# Fitting an antibody to a mixed surface on a DUF2442 protein

An aspartate and a lysine sit beside a proline and a leucine. A strand exposes its backbone, and a nearby helix presents a tryptophan. This site on a DUF2442 domain-containing protein from Sphingomonadaceae poses a familiar chemical problem: how to cover greasy surface without stranding the polar groups scattered through it.

Target sequence: MIKLSHCKPVGDLRLSLSFSDGTTGIWDAADLLGSKDTPLTIPLRDPEAFARAFIDNGALAWPNGLELAPWTLHAEMKSAGLLKGQAA

Starting antibody Fv: VH: EVQLVESGGGLVKPGGSLRLSCAASGFDVEYVYMHWVRQTPEKRLEWVATISGRDGDTYFPDSVKGRFTISRDNAKNSLYLQMNSLRAEDTAVYYCARDAFPLFRNSFLSPEVWGQGTTVTVSS VL: DIVMTQTPLSLSVTPGQPASISCKSSQRLPPKAGIIYLNWYLQKPGQSPQLLIYYASYRDSGVPDRFSGSGSGTDFTLKISRVEAEDVGVYYCMQSANLPLTFGGGTKVEIK

Folding the sequences together gives this model.
């Protein structure tokens, strides 16, 4: 099952993500965080709060309790052509 | 655009079986929570089944547990409800639905996008 | 199971007037990480249900701002500030705080 192995803030609402299959890419969270208002997404629209992302058992997580599914994130990034690696 | 189209409804006798299909477009069923919800002739809405994203964990109310199964075929981007040992009280319009929060790991289970429904009638 | 009770069962509203629908749960729906697991749906005549309000008070995409949701604990309210002809149908609340997911019995809104 696809898991995140590494995440690093790279400015604004973007993260550099590495996945267990060896692929990597830059994920821009602006659309997700702006698409629906919730108590979990609204605070993360602040870049300082967003940058506190971490990996919890292979999932992308924030201290405020938001968790995102790594396999869904991987699939969306792959379909958008945002993942590199593994083909090498 | 997200669309869901149910099919496979019909008339069946008590104790019979039916398999409902839900063809999805505009998103991948593999990665999101999907639901079946039914509407009785009295217009009550009843939750019937949920399947989680890639892990495929399934959830059912006691009224259908053991009789109904939910599955998906990712290659056909389709959701299925297998209904066995049907009873008169299973008569309803059956809707498939996509959850409101497709990326959230523990979605709050909110059917958002609904199909048009398919009618199941269980009658002698 | 959490029982969701809606009142009134039906209401008839003059166009342009407000409407208010109550939903009461048999158990508290406590906030979890600031989220109250209570949704409102509208089923217009001949259509499938559509999500109006999620998390008790947040409007789904495309829902007009004349719709508002509020409440906490066991008492929840949907308000329509100015009813229009397109708002007719049956309104349902639903809780997702505990499985099984359960819906209210519905409130029919008509124009008189």
């Amino acid at each position: 099952m696809i898991k995140l192995s590494h995440c690093k803030p790279v400015g604004d609402l973007r993260l550099s993500l590495s996945f267990s299959d060896g692929t990597t890419g830059i994920w821009d969270a602006a659309d997700l965080l702006g698409s629906k208002d919730t108590p979990l997404t609204i605070p993360l629209r602040d870049p300082e709060a967003f940058a506190r992302a971490f990996i919890d058992n292979g999932a992308l997580a924030w201290p405020n309790g938001l968790e995102l599914a790594p396999w869904t994130l991987h699939a969306e990034m792959k379909s958008a052509g945002l993942l590199k690696g593994q083909a090498a | 655009e997200v669309q869901l189209v149910e099919s496979g409804g019909g008339l069946v006798k008590p104790g019979g079986s039916l398999r409902l299909s839900c063809a999805a477009s505009g998103f991948d069923v593999e990665y999101v929570y999907m639901h079946w919800v039914r509407q009785t002739p009295e217009k009550r809405l009843e939750w019937v089944a949920t399947i989680s994203g890639r892990d495929g964990d399934t959830y059912f109310p006691d009224s259908v547990k053991g009789r109904f199964t939910i599955s998906r075929d990712n290659a056909k981007n389709s959701l299925y409800l297998q209904m066995n040992s049907l009873r008169a009280e299973d008569t309803a319009v059956y809707y498939c639905a996509r959850d409101a929060f497709p990326l959230f790991r523990n979605s709050f289970l909110s059917p958002e996008v609904w199909g048009q429904g398919t009618t199941v009638t269980v009658s002698s | 199971d959490i029982v969701m009770t809606q009142t009134p069962l039906s209401l008839s509203v003059t166009p342009g007037q407000p409407a208010s629908i109550s939903c009461k749960s048999s158990q508290r729906l406590p906030p979890k990480a600031g989220i109250i697991y209570l949704n409102w749906y509208l089923q217009k005549p001949g259509q499938s249900p559509q999500l109006l309000i999620y998390y008790a008070s947040y409007r789904d995409s495309g829902v007009p701002d004349r719709f508002s949701g509020s409440g906490s604990g066991t008492d929840f309210t949907l308000k329509i500030s100015r009813v229009e002809a397109e708002d007719v149908g049956v309104y349902y609340c639903m809780q997702s705080a505990n499985l099984p997911l359960t819906f209210g019995g519905g409130t029919k809104v008509e124009i008189k």

Every structure here is computed, and every binding outcome is inferred from those models rather than measured. Numbering runs sequentially along each chain and follows no antibody scheme. Antibody residues are marked heavy or light, and the rest belong to the target. Each variant is compared with the parent, the best design up to that point.

## The helix face and the strand

Q: Is there any binding benefit from heavy Y31L with light D60W?

A: None; the pair is a predicted liability. In the parent, heavy Y31 in CDR-H1 lies against target W71, T72 and A75, with a backbone hydrogen bond to T72. Light D60 in CDR-L2 forms a salt bridge with target K36. The variant cannot be placed reliably, so its contacts are unknown. Losing the ring, the charge pair or both could be responsible. Neither change is kept.

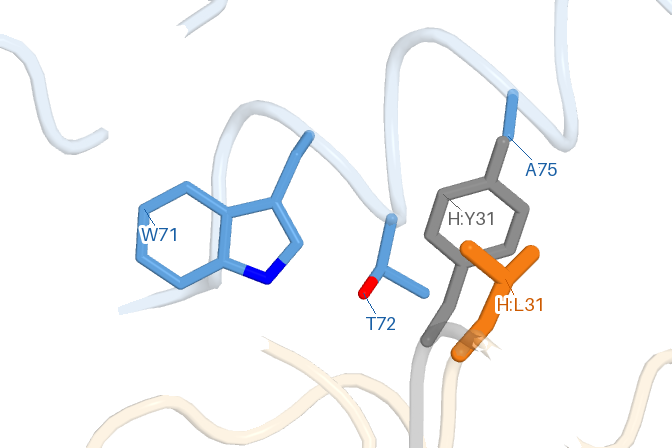
Heavy Y31L beside target W71, T72 and A75, with the old side chain gray, the new one orange and target residues blue. Throughout, dashed lines are the polar contacts of just the one model drawn; some don't hold up in repeat predictions, and the text doesn't count them.

Q: Do heavy F104V and R105H make this a better or a worse binder?

A: A worse binder, by prediction. Both positions lie in CDR-H3. Heavy F104 nestles against target T41, L66 and L68, while heavy R105 touches A59, E67 and L68, holding E67 through a backbone hydrogen bond and a salt bridge. No dependable arrangement emerges for the variant. Valine may be too small for the hydrophobic patch, and histidine is shorter than arginine and mostly neutral. The parent stays.

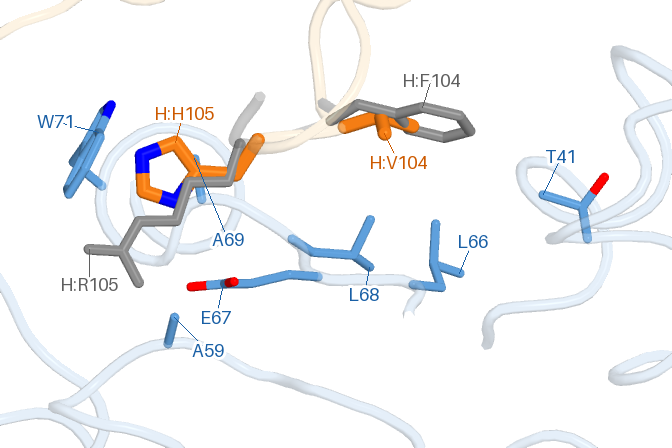
Heavy F104V and R105H with target T41, A59, L66, E67, L68, A69 and W71.

## The CDR-L1 edge

Q: Might the light A33L variant be expected to bind more poorly?

A: No; it is predicted to bind better. Light A33 only grazes target P39 and L40, whereas leucine settles against L40 and G65. The longer hydrophobic side chain probably covers surface that a methyl group cannot reach. The salt bridge from heavy R105 to target E67 disappears in this model, yet the variant comes out ahead and becomes the parent.

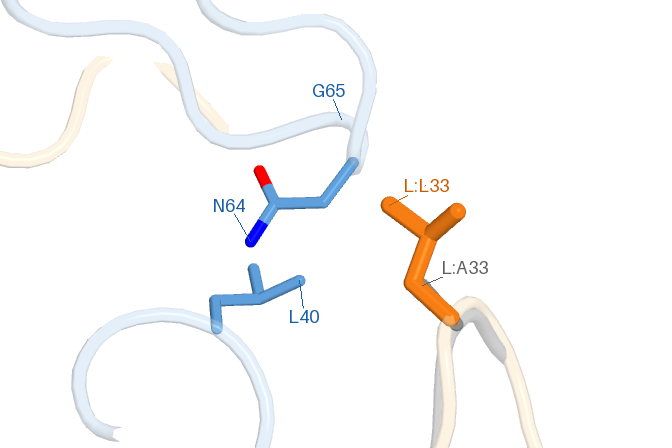
Light A33L beside target L40, N64 and G65.

## Around target W71 and the K36 loop

Q: Consider heavy R54P with F101H. Does the pair raise, lower or preserve binding?

A: It lowers predicted binding sharply. Heavy R54 in CDR-H2 rests on target W71, and heavy F101 in CDR-H3 covers K36 and T38. The variant's position on the target is uncertain. Proline removes a long side chain and constrains the backbone, while histidine offers a smaller, more polar ring. Either could hurt, and both are dropped.

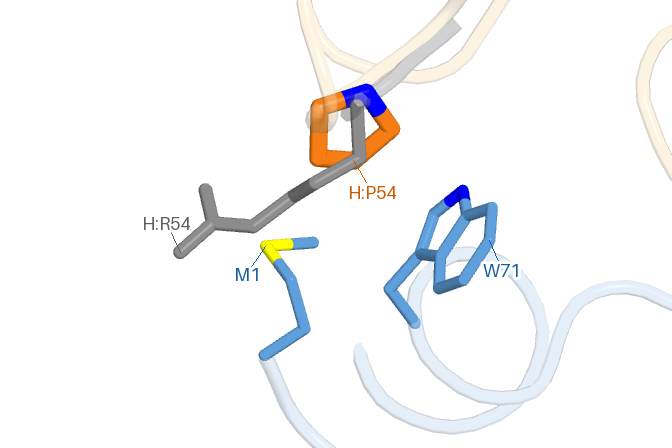
Heavy R54P beside target M1 and W71.

Q: Would heavy R54N with F101Y be a gain or a loss for binding?

A: A large predicted loss, again with no trustworthy model of the complex. Asparagine may fall short of target W71, and tyrosine adds a hydroxyl that needs room and a partner near K36 and T38. Because these positions change together again, their effects cannot be separated. The parent is unchanged.

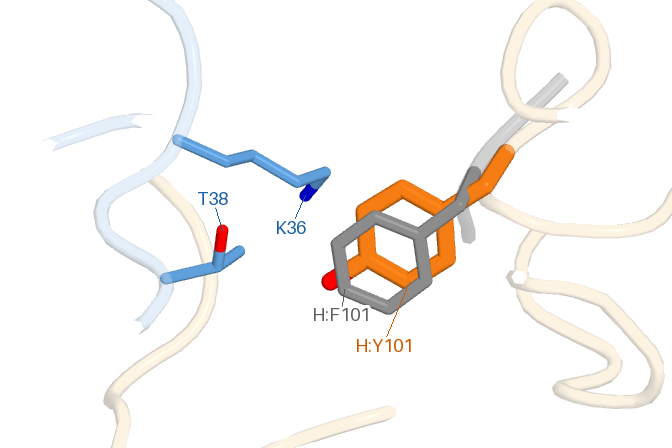
Heavy F101Y beside target K36 and T38.

Q: Does binding benefit from light Y54R with Y58H?

A: No; the pair is a severe predicted liability. Light Y54, a framework residue, leans on target K36 and hydrogen bonds to the backbone of D37. Light Y58 in CDR-L2 spans D37, T38 and P39. The new contacts cannot be read with confidence, but arginine would bring positive charge close to the target's lysine, and histidine would cover less of the loop. Both tyrosines stay.

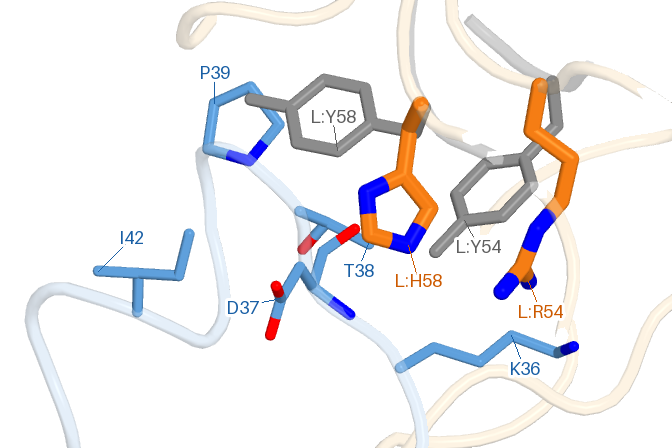
Light Y54R and Y58H, laid onto the parent's pose, with target K36, D37, T38, P39 and I42.

## The strand backbone and CDR-L2

Q: Do heavy N106Q and light Y37L give a better or a worse binder?

A: A better binder, in the prediction. At heavy 106 in CDR-H3, both amides touch target E67 and hydrogen bond to the backbone of G65 and E67. Light 37 in CDR-L1 makes no lasting target contact before or after. Elsewhere, heavy L103 picks up target L73, which suggests a subtle resettling of CDR-H3, but the contacts do not reveal which change helps. Both enter the parent.

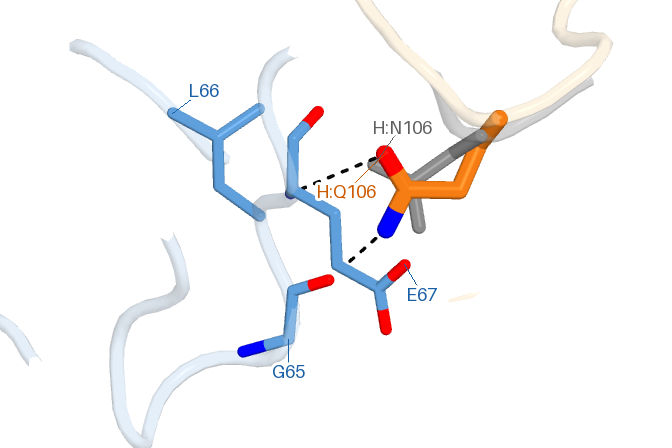
Heavy N106Q beside target G65, L66 and E67.

Q: Might heavy Q106H with light Y58R be expected to bind more poorly?

A: Yes, far poorer binding is expected. The parent's heavy Q106 bonds to the target backbone at G65 and E67, and light Y58 covers D37 through P39. The variant finds no convincing placement. A rigid histidine ring may miss the amide's hydrogen bonds, and arginine may fit the loop badly. Neither is carried forward.

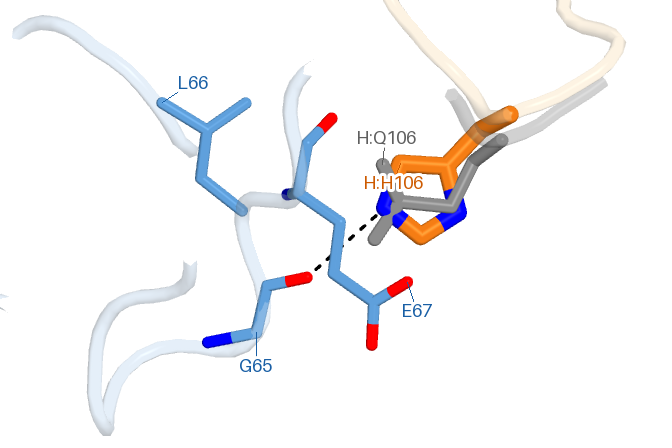
Heavy Q106H beside target G65, L66 and E67.

Q: Consider light Y58D alone. Does it raise, lower or preserve binding?

A: It greatly lowers predicted binding. Tyrosine reaches target D37, T38 and P39, but aspartate touches only D37, setting one acid beside another. Light Y54 gains contact with T38, evidently too little to compensate. The parent keeps its tyrosine.

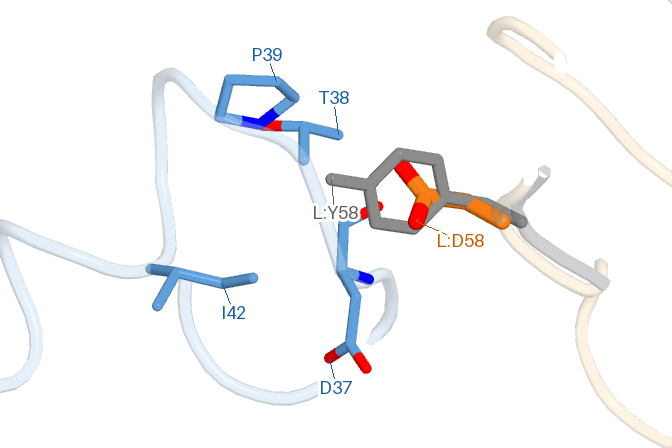
Light Y58D beside target D37, T38, P39 and I42.

Q: Would light Y58R alone be a gain or a loss?

A: A large predicted loss. Arginine also retains target D37 while giving up T38 and P39, although its charge should suit the aspartate. With opposite charges faring so poorly, the likely requirement is tyrosine's broad ring, a good match for a proline surface. This change is dropped too.

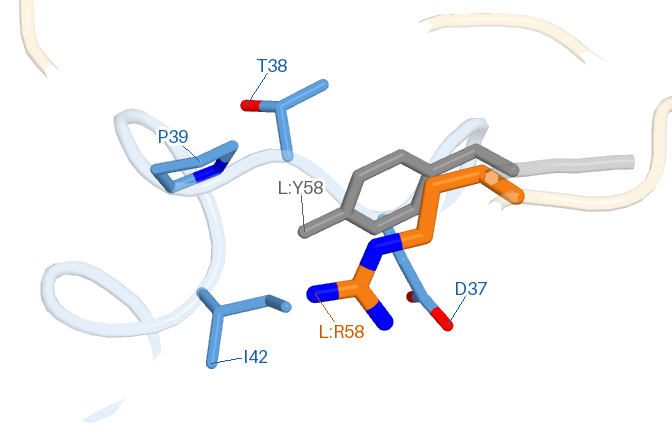
Light Y58R beside target D37, T38, P39 and I42.

## The heavy chain's hydrophobic contacts

Q: Is there any binding benefit from heavy F101Y with F104Y?

A: None; the added hydroxyls are a predicted liability. Heavy 101 loses its steady hold on target K36 and T38, and heavy 104 keeps L66 and L68 but loses T41. The backbone hydrogen bond between heavy Y31 and target T72 also goes. One or both sites probably accommodate a bare ring more easily than a polar tip, and the phenylalanines remain.

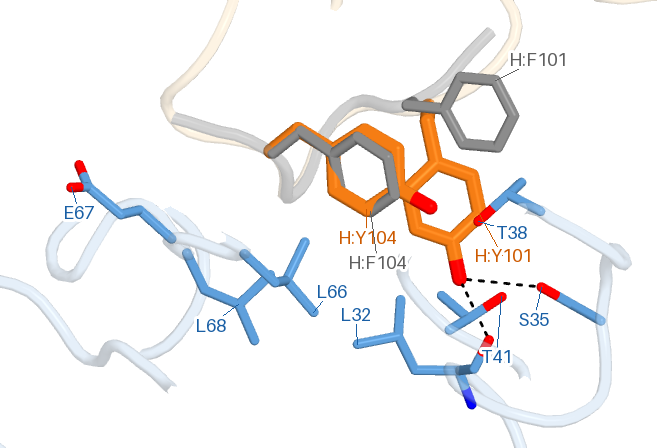
Heavy F101Y and F104Y with target L32, S35, T38, T41, L66, E67 and L68.

Q: Do heavy Y31W and L103I make a better or a worse binder?

A: Neither; predicted binding stays comparable. Tryptophan at heavy 31 keeps the contacts with target W71, T72 and A75, including the backbone hydrogen bond. Isoleucine at heavy 103 in CDR-H3 trades target E76 for L68, while retaining L32, T72, L73 and the backbone bond to A69. These sites seem to tolerate close chemical relatives, though opposing effects could cancel. The parent stands.

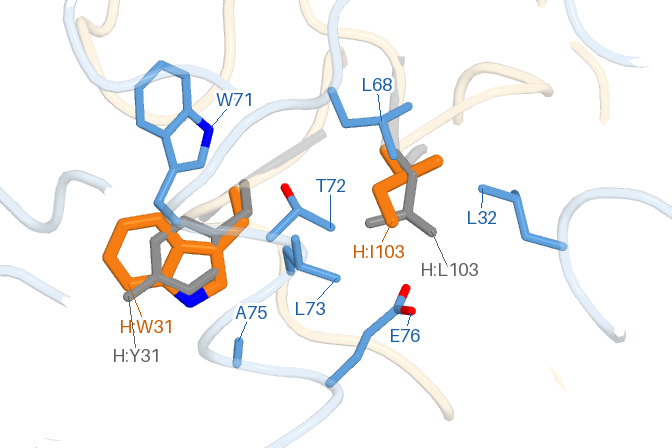
Heavy Y31W and L103I with target L32, L68, W71, T72, L73, A75 and E76.

## Beside target E67

Q: Might heavy R105K with S107P be expected to bind more poorly?

A: No; better binding is expected. In this parent, heavy R105 touches target E67, L68 and A69 and again shows its salt bridge to E67. Lysine lacks that bridge, but keeps those neighbours and the backbone hydrogen bond to E67, and adds A59 and W71. Heavy 107 has no consistent target contact as either residue, although proline may stiffen CDR-H3. The gain could come from either change, and both join the parent.

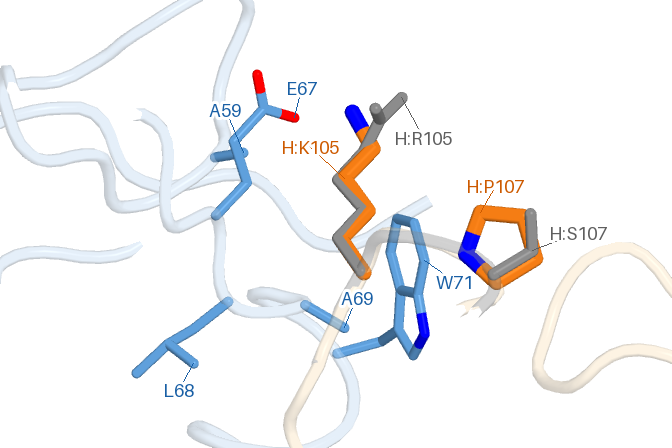
Heavy R105K and S107P with target A59, E67, L68, A69 and W71.

Q: Consider heavy K105M. Does it raise, lower or preserve binding?

A: It lowers predicted binding. Methionine touches the same target residues and keeps the backbone bond, so local contacts do not explain the drop, though heavy L103 does lose target E76. A positive charge near E67 may help even without a direct salt bridge. Lysine stays.

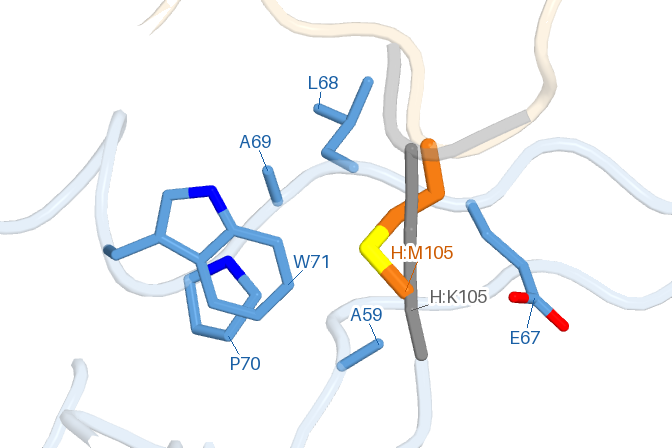
Heavy K105M beside target A59, E67, L68, A69, P70 and W71.

## Around target K36 and L40

Q: Would heavy A100E with P102N be a gain or a loss?

A: A large predicted loss. Heavy A100 in CDR-H3 only brushes target K36, while glutamate lies against it and forms a salt bridge. Heavy 102 skims target T72 either way, and light Y54 loses its packing against D37. These contacts hardly account for so large a drop. Removing proline may loosen the loop, or another acid may crowd those already around K36. Both changes are discarded.

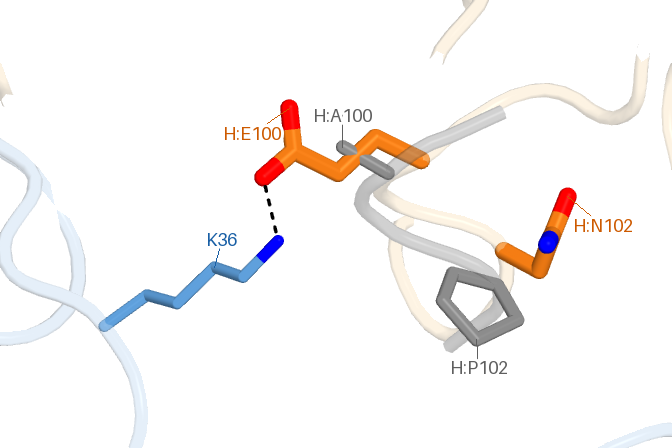
Heavy A100E and P102N with target K36.

Q: Does any binding benefit come from heavy E112A with light L33M?

A: None; the pair is a predicted liability. Alanine at heavy 112 in CDR-H3 gives up the salt bridge to target K36 and makes no stable contact in return. Methionine at light 33 still meets target L40 and G65. The missing charge pair is the more visible suspect, but no variant isolates it. The parent is retained.

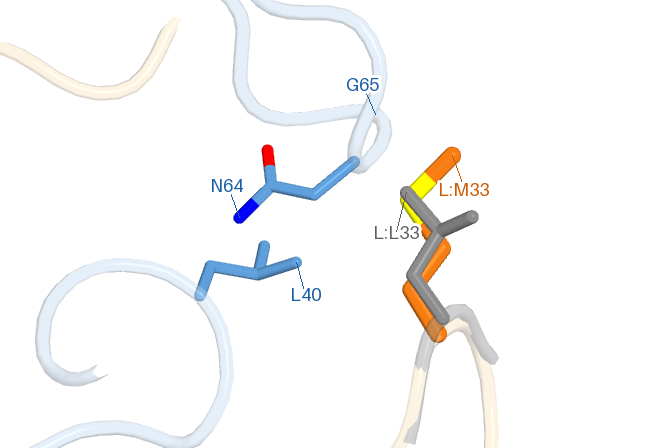
Light L33M beside target L40, N64 and G65.

## The whole interface

The best design carries heavy R105K, N106Q and S107P with light A33L and Y37L. Its interface is confidently modelled, and its predicted binding is far better than that of the start.

Final sequence: VH: EVQLVESGGGLVKPGGSLRLSCAASGFDVEYVYMHWVRQTPEKRLEWVATISGRDGDTYFPDSVKGRFTISRDNAKNSLYLQMNSLRAEDTAVYYCARDAFPLFKQPFLSPEVWGQGTTVTVSS VL: DIVMTQTPLSLSVTPGQPASISCKSSQRLPPKLGIILLNWYLQKPGQSPQLLIYYASYRDSGVPDRFSGSGSGTDFTLKISRVEAEDVGVYYCMQSANLPLTFGGGTKVEIK

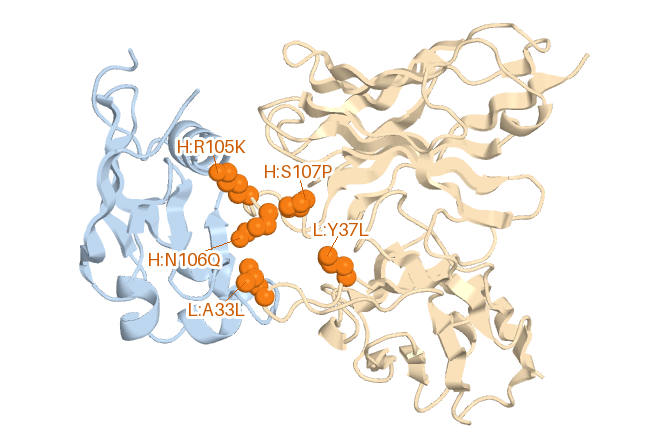
The whole final complex, with the target pale blue, the binder pale orange and side chains that differ from the start as orange spheres.

The predictions favor a CDR-H3 that combines hydrophobic coverage with backbone hydrogen bonds. That means phenylalanines at heavy 101 and 104, leucine or isoleucine at heavy 103, lysine at heavy 105 beside target E67, and an amide at heavy 106 facing the strand. Proline at heavy 107 and leucine at light 37 belong to favored pairs, though their own contributions are unknown.

Around that core, the clearest preferences are tyrosine at light 58, over target D37 through P39, and leucine at light 33, against L40 and G65. Paired changes give softer support to an aromatic at heavy 31 and arginine at heavy 54 near target W71, and to tyrosine at light 54 with acids at heavy 112 and light 60 around K36.

The predictions argue against a charge at light 58 or a neutral replacement for heavy K105. They also disfavor shrinking the contacting phenylalanines or making them polar, and adding an acid at heavy 100 while removing the neighbouring proline. On this surface, a salt bridge alone is a poor guide to predicted binding, and needs to be weighed with the packing around it.